A methionine on a β-strand lies at the heart of this site on Excinuclease ABC subunit B from Marivita, with a proline-bearing loop to one side and charged residues around the rim.

The target sequence is: MRLFSLAFALMVSPMSAAAWEFTPVPICTLFHQGEDMAVMVTYDHSVREYAIHLSREGGWPEDDVFSMRFEGERGLTISTTRHSVDAVDPRTLTVKDRGFGNVLNGLNFNARAVAVLGDLEVPVSLDGAAPAVEEFRACPTDQLVLRTPGIDRSAS

The starting design, a 63-residue minibinder, is: LEEQLRELRRARKRMIRKAPRFRIFLKRLFRRQRRRLRRAAGDPNADSEAADAAEDADDDDDQ

In silico complex, binder last:
Amino acid sequence: MRLFSLAFALMVSPMSAAAWEFTPVPICTLFHQGEDMAVMVTYDHSVREYAIHLSREGGWPEDDVFSMRFEGERGLTISTTRHSVDAVDPRTLTVKDRGFGNVLNGLNFNARAVAVLGDLEVPVSLDGAAPAVEEFRACPTDQLVLRTPGIDRSAS
Amino acid sequence: LEEQLRELRRARKRMIRKAPRFRIFLKRLFRRQRRRLRRAAGDPNADSEAADAAEDADDDDDQ
Repeated sequence: MRLFSLAFALMVSPMSAAAWEFTPVPICTLFHQGEDMAVMVTYDHSVREYAIHLSREGGWPEDDVFSMRFEGERGLTISTTRHSVDAVDPRTLTVKDRGFGNVLNGLNFNARAVAVLGDLEVPVSLDGAAPAVEEFRACPTDQLVLRTPGIDRSAS
Repeated sequence: LEEQLRELRRARKRMIRKAPRFRIFLKRLFRRQRRRLRRAAGDPNADSEAADAAEDADDDDDQ
């Protein structure tokens, strides 16, 4: 005597990836905890400085050139020799600059970013990043009190 | 001042929860901003190491 068994596969909820998020507190901050590294982009209006911070459990090797390879519809590679590993938290690599237009475009228009230092390559998904990147872009403008276009000079 | 400091504390706890790999970095970032706020408000204890240590210890109690 055989009964017809309906095998009901248990629906397994996919593990939720952390969202890309924006907050204006304490300073303009875009952040994301990826599987292989966490990413944080900041703008500090008091010194008019952008920074990107990358943290991974294994830390960062020493090399003269750090690159971000953005892969997707508007792929690009941005390279610098001005990266530093934080003395207090050596898992965190930081790059500072006065302008981050290419970095923000890389984050906004691509599917994946890869941090490259020496032989190390560390990927992060950019899924869901575009809305938070757009909020981040608006933050420096809001802090500058609706400045007229074309007068944003940082010299003084 | 007290409202701004509460906002910083809430933001720090949220960000550490959502990006725990930045725990040490975030403690320093928020410490710097807390000191900036206190200095702007004229707080004579703006640079107190004891107050910063107490705040950092409170953050460690959050899971």

All structures and binding effects here are model predictions, and experiments might show something different.

Two binder helices and their connecting loop meet the target, with binder Phe22, Phe25 and Leu26 gathered around that methionine, Met40. Each candidate edits the best design so far, called the template.

## Candidate 1: R21L

Binder Arg21, in the loop, touches target Gln33, Ala38 and Ser55 and hydrogen-bonds to the backbone of Gly34 and Glu35. Can you tell whether R21L improves or worsens binding?

It improves predicted binding and enters the template. Leu21 gives up the Gln33–Glu35 stretch and reaches target Arg56, Glu57 and Arg91. An uncharged side chain probably suits their hydrocarbon stems.

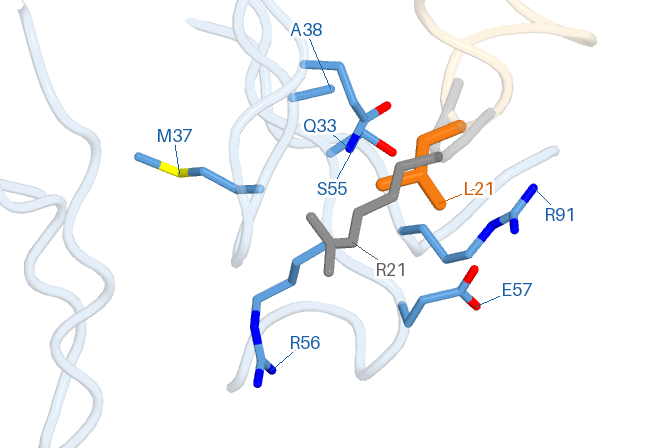
R21L near target Ser55, Arg56, Glu57 and Arg91, with the old side chain gray, the new one orange and target residues blue. These views use one predicted model apiece and draw its polar contacts as dashes; only those that persist from model to model count as bonds in the text.

## Candidate 2: F22I/R32H/A40E

Binder loop residue Phe22 spans target Ala38–Met40 and His53–Ser55. In the binder's second helix, Arg32 pairs with target Asp44, while Ala40 has no lasting contact. Does the F22I/R32H/A40E variant bind more tightly than the template?

No; predicted binding is weaker. Ile22 reaches only target Met40, His53 and Ser55, His32 loses the salt bridge, and Glu40 merely grazes target Arg147. Either the missing ring or the missing charge pair could be responsible.

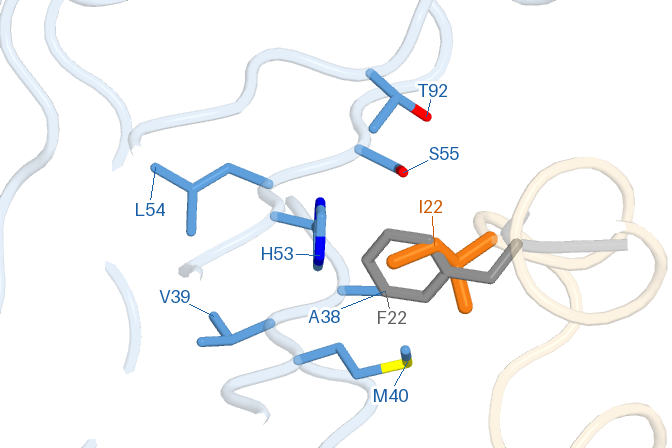
F22I beside target Ala38, Met40, His53 and Ser55.

## Candidate 3: Q4W

Gln4, early in the binder's first helix, brushes target Arg147 and Pro149. Does Q4W make this a better binder?

No, it is predicted to be no different. Trp4 rests against target Arg147 and hydrogen-bonds to its backbone, but these peripheral contacts seem to be worth little.

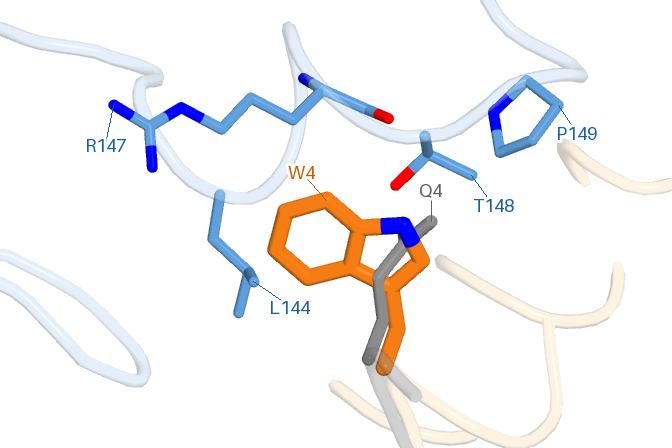
Q4W beside target Leu144, Arg147 and Pro149.

## Candidate 4: L21F/I24V/Q33A

Binder Leu21 lies against target Ala38, Ser55–Glu57 and Arg91. In the second helix, binder Ile24 touches target Asp89, and binder Gln33 touches target Pro26 and Ile27. Does L21F/I24V/Q33A improve or worsen binding?

Neither; the prediction looks neutral. Phe21 adds contacts with target Gln33 and Met37, and Val24 keeps Asp89. Ala33 loses target Ile27, and binder Arg32 loses its salt bridge, so gains and losses may cancel.

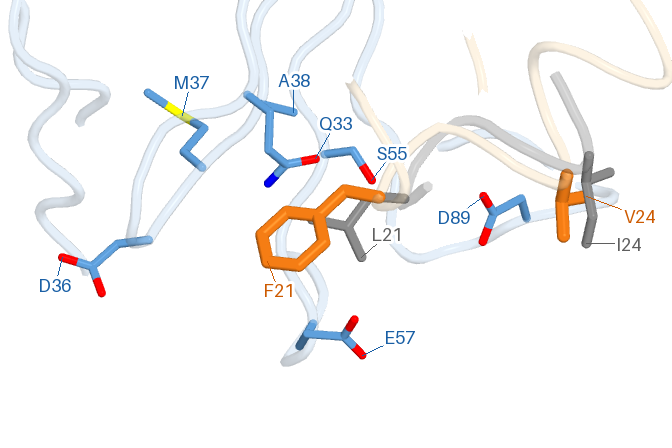
L21F/I24V beside target Gln33, Met37, Ser55 and Asp89.

## Candidate 5: P20L

Binder Pro20, in the loop, only skims target Gln33. Does the P20L variant bind more tightly?

No, computed binding is essentially unchanged. Leu20 hardly reaches target Arg91. Binder Ala19 and Phe22 pick up target Phe31 as binder Met15 lets it go, suggesting a reshuffle with no net benefit.

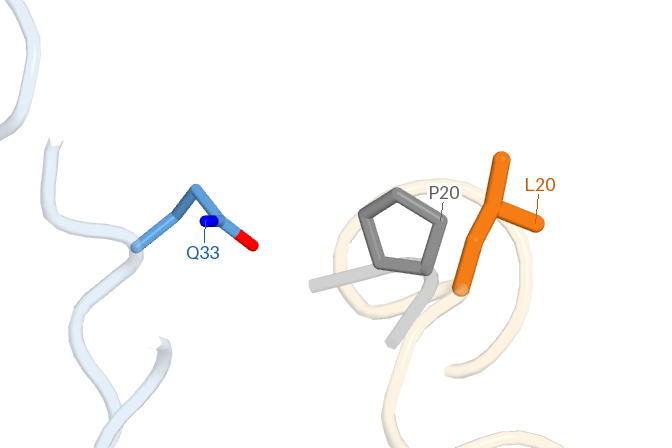
P20L beside target Gln33.

## Candidate 6: Q4L/K18Y/Q33F

In the binder's first helix, Gln4 brushes target Arg147 and Lys18 forms a salt bridge with target Glu21. Binder Gln33 rests on target Pro26 and Ile27. Does Q4L/K18Y/Q33F make a better binder?

No, it is predicted to make a far worse one. The binder cannot be placed reliably, so its new contacts are unknown. Tyrosine cannot replace lysine's charge opposite Glu21, which is a plausible cause, but no edit is isolated.

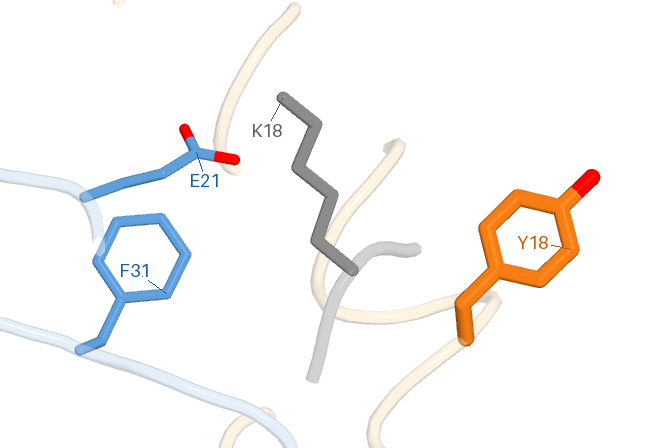
K18Y, with the variant laid onto the template's pose, beside target Glu21 and Phe31.

## Candidate 7: A19M

Binder loop residue Ala19 scarcely reaches target Phe31 and Gln33. Can you tell whether A19M improves or worsens binding?

It improves modelled binding and is carried forward. Met19 settles against target Phe31 and Ala38, while binder Phe22 gains target Thr92 and binder Ile24 gains target Val88. The longer nonpolar side chain probably fills space that alanine leaves empty.

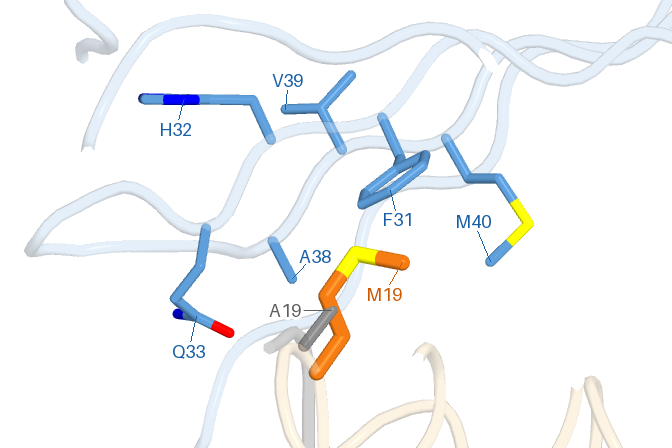
A19M beside target Phe31, Gln33 and Ala38.

## Candidate 8: F22S/I24N/L26I

Binder Phe22 covers the strands around target Met40 and His53, binder Ile24 meets target Val88 and Asp89, and binder Leu26 touches Met40. Does the F22S/I24N/L26I variant bind more tightly than the template?

No; binding is expected to be weaker. Ser22 offers just a hydrogen bond to target Ser55, Asn24 loses Val88, and Ile26 keeps Met40. Binder Leu21 also sheds most of its packing. Losing the ring's broad coverage is the likeliest cause, though the other edits may contribute.

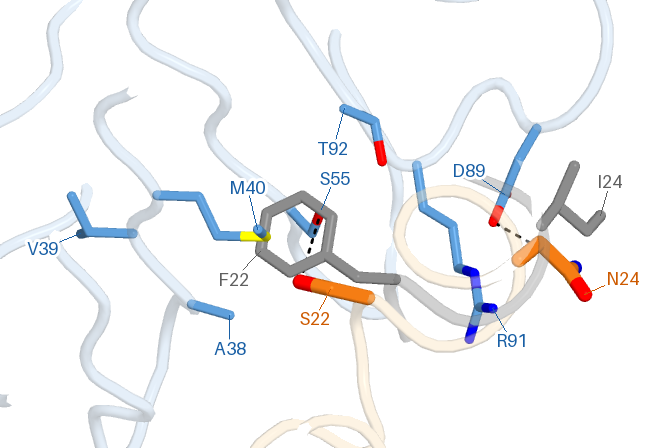
F22S/I24N beside target Met40, Ser55 and Asp89.

## Candidate 9: Q4E/L21P/Q33L

Binder Gln4 now touches target Leu146, binder Leu21 lies along target Ser55–Glu57 and Arg91, and binder Gln33 meets target Pro26. Does Q4E/L21P/Q33L make a better binder?

No, a worse one, by prediction. Glu4 loses its contact, Pro21 touches only target Ala38, and Leu33 stays on Pro26. Several other first-helix contacts also disappear. Proline's short, rigid ring may fit this loop position poorly, but it is not tested alone.

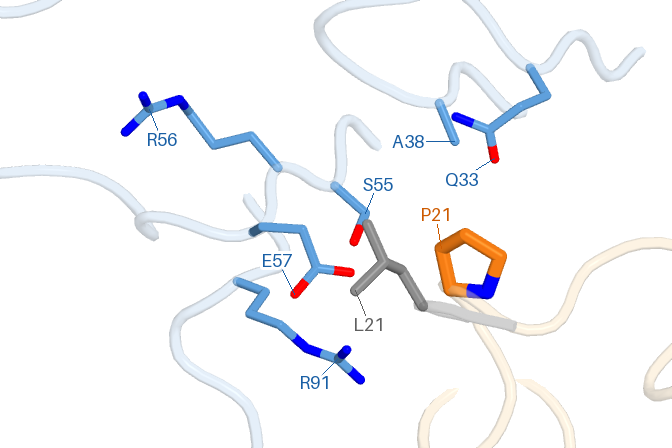
L21P beside target Ala38, Ser55, Glu57 and Arg91.

## Candidate 10: Q4E

Here only binder Gln4, against target Leu146, changes. Does Q4E improve or worsen binding?

Neither; it looks neutral in the model. Glu4 has no lasting partner, so the Leu146 contact seems dispensable. That points to L21P, Q33L or the combination as the trouble in the previous candidate.

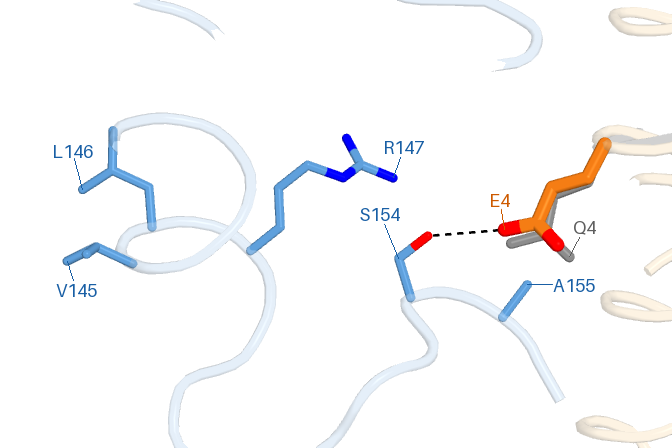
Q4E beside target Val145, Leu146 and Arg147.

## Candidate 11: L21D

Binder Leu21 touches both acidic Glu57 and basic Arg56 and Arg91 on the target. Does the L21D variant bind more tightly?

No; computed binding is weaker. Asp21 gains a salt bridge with Arg91 and backbone hydrogen bonds, but its negative charge sits close to Glu57. Repulsion and the loss of leucine's packing probably outweigh the new bonds.

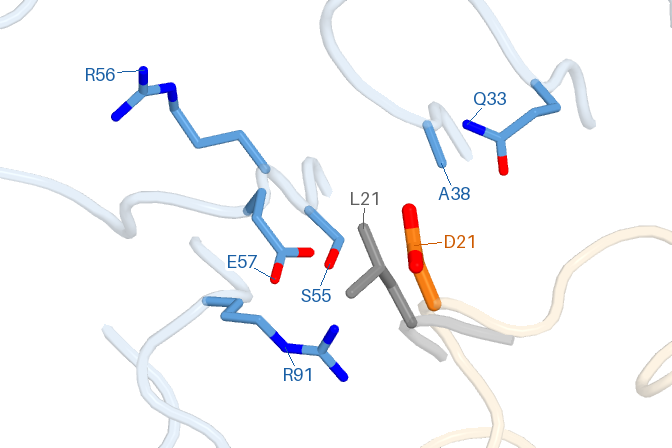
L21D beside target Arg56, Glu57 and Arg91.

## Candidate 12: M19L

Binder Met19 rests on target Phe31 and Ala38. Does M19L make this a better binder?

No, the prediction is about the same, and Met19 stays. Leu19 touches target Phe31 and Gln33, suggesting that nonpolar reach toward Phe31 matters more than exact shape.

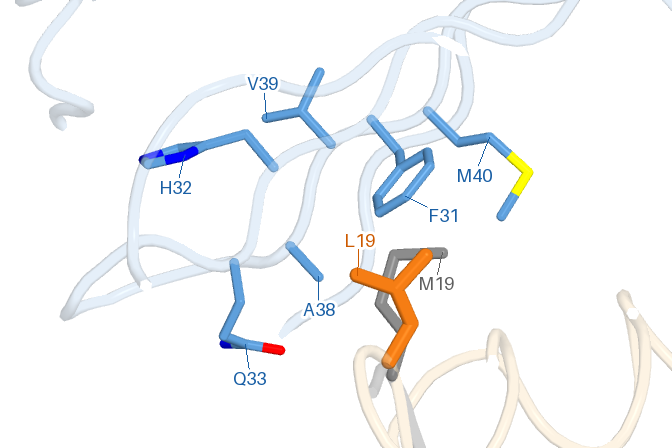
M19L beside target Phe31, Gln33 and Ala38.

## Candidate 13: L26I/F30V/D56E

In the binder's second helix, Leu26 touches target Met40 and Phe30 covers target Val25 and Pro26. Asp56, in its third helix, has no lasting target contact. Can you tell whether L26I/F30V/D56E improves or worsens binding?

It improves predicted binding, and all three edits join the template. Ile26 keeps Met40, Val30 only grazes Pro26, and Glu56 remains unengaged. Binder Gln33 gains target Ile27 and a hydrogen bond to Pro26's backbone, but it does so with the neutral Q4E too. The contacts do not clearly explain this gain.

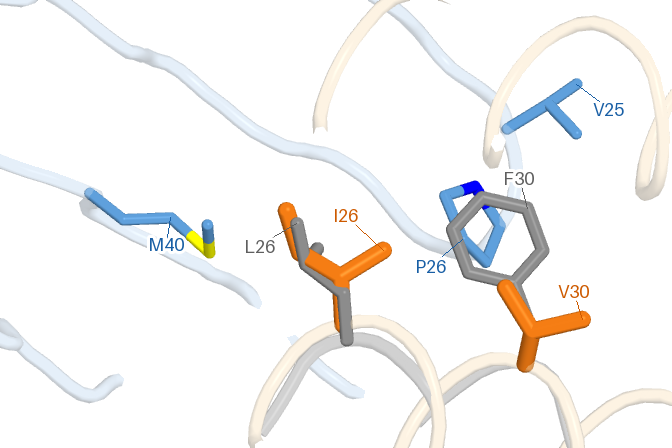
L26I/F30V beside target Val25, Pro26 and Met40.

## Candidate 14: D58A

Binder Asp58, in the third helix, has no regular partner on the target. Does the D58A variant bind more tightly than the template?

No, modelled binding is essentially unchanged. Ala58 has no partner either, which probably explains the indifference.

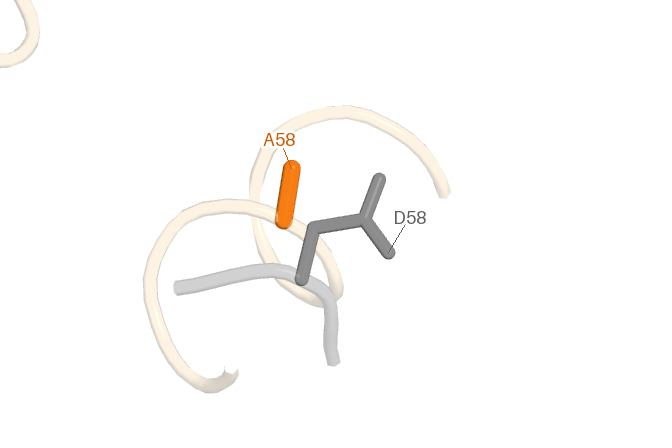
D58A, with no target residue close enough to be drawn.

## Candidate 15: L8F/F25L/D58A

Binder Leu8, in the first helix, touches target Val25 and Pro26. Binder Phe25, in the second, meets target Met40 and His53, while binder Asp58 lies off the interface. Does L8F/F25L/D58A make a better binder?

Yes, it is predicted to, and this becomes the template. Phe8 and Leu25 keep the same partners, and binder Arg14 gains a hydrogen bond to the backbone of target Phe22. Since D58A alone is neutral, the gain probably reflects a better fit at position 8, position 25 or both.

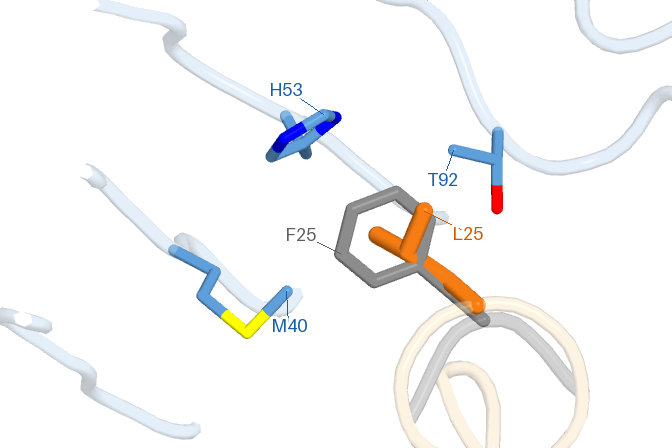
F25L beside target Met40, His53 and Thr92.

## Candidate 16: M15I/Q33Y/L37M

Binder Met15, in the first helix, lies on target Thr29 and Phe31. In the second, binder Gln33 meets target Pro26 and Ile27, and binder Leu37 meets target Leu146. Does M15I/Q33Y/L37M improve or worsen binding?

It greatly worsens predicted binding. Ile15 loses Thr29 and Tyr33 loses Ile27, while Met37 keeps Leu146. Binder Leu29 also comes away from Pro26 and Ile27. The shorter, branched isoleucine or the bulky tyrosine may disturb how the helices sit.

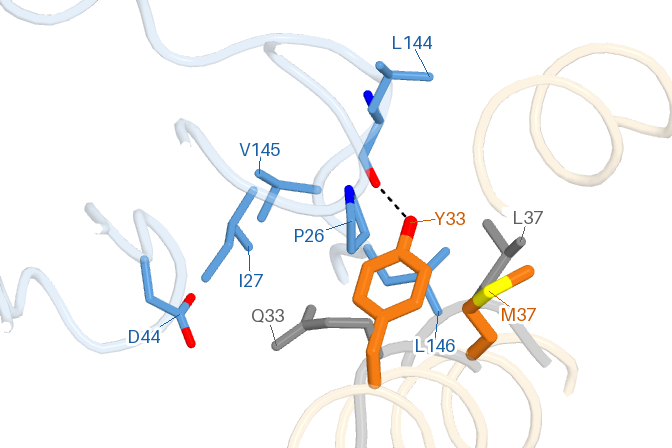
Q33Y/L37M beside target Pro26, Ile27, Asp44 and Leu146.

## Candidate 17: Q33F

Binder Gln33 lies against target Pro26 and Ile27. Does the Q33F variant bind more tightly?

No, computed binding is essentially unchanged. Phe33 keeps both partners and adds target Asp44, while binder Leu29 loses Ile27. A ring seems tolerable here, which shifts suspicion toward the other edits in candidates 6 and 16, although the former uses an earlier template and the latter tyrosine.

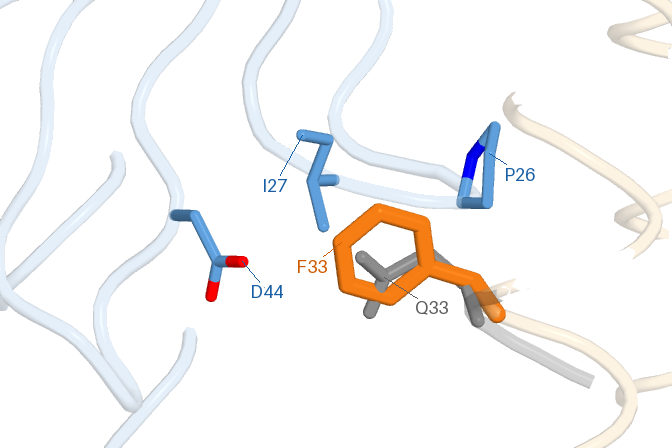
Q33F beside target Pro26, Ile27 and Asp44.

## What the target asks of a binder

The best design is candidate 15, predicted to bind far better than the start. It carries L8F/A19M/R21L/F25L/L26I/F30V/D56E/D58A.

Its sequence is: LEEQLREFRRARKRMIRKMPLFRILIKRLVRRQRRRLRRAAGDPNADSEAADAAEEAADDDDQ

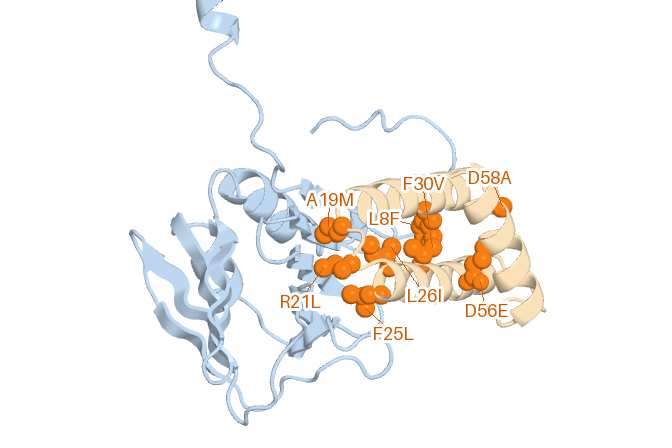
The whole final complex, with the target pale blue, the binder pale orange and side chains that differ from the start as orange spheres.

The predictions favor a nonpolar binder loop laid across the target's strands. The clearest evidence is for methionine or leucine at position 19, against target Phe31, and leucine at 21, along target Ser55–Glu57 and Arg91. Binder Phe22 appears to anchor the center, though it is only replaced alongside other edits.

On the helices, the favored combination puts aliphatic residues at 25 and 26 on target Met40, phenylalanine at 8 on target Val25 and Pro26, and leucine at 29 on target Pro26 and Ile27. Basic residues line the rim: binder Arg14 and Lys18 face target Glu21, Arg28 faces target Asp86, and Arg36 faces target Asp44. Single edits at binder positions 4, 20, 33 and 58 change little.

The predictions argue against aspartate or arginine at 21 and alanine at 19. Less certainly, because the edits come in groups, they discourage proline at 21, a smaller residue at 22, and replacing binder Met15 or Lys18.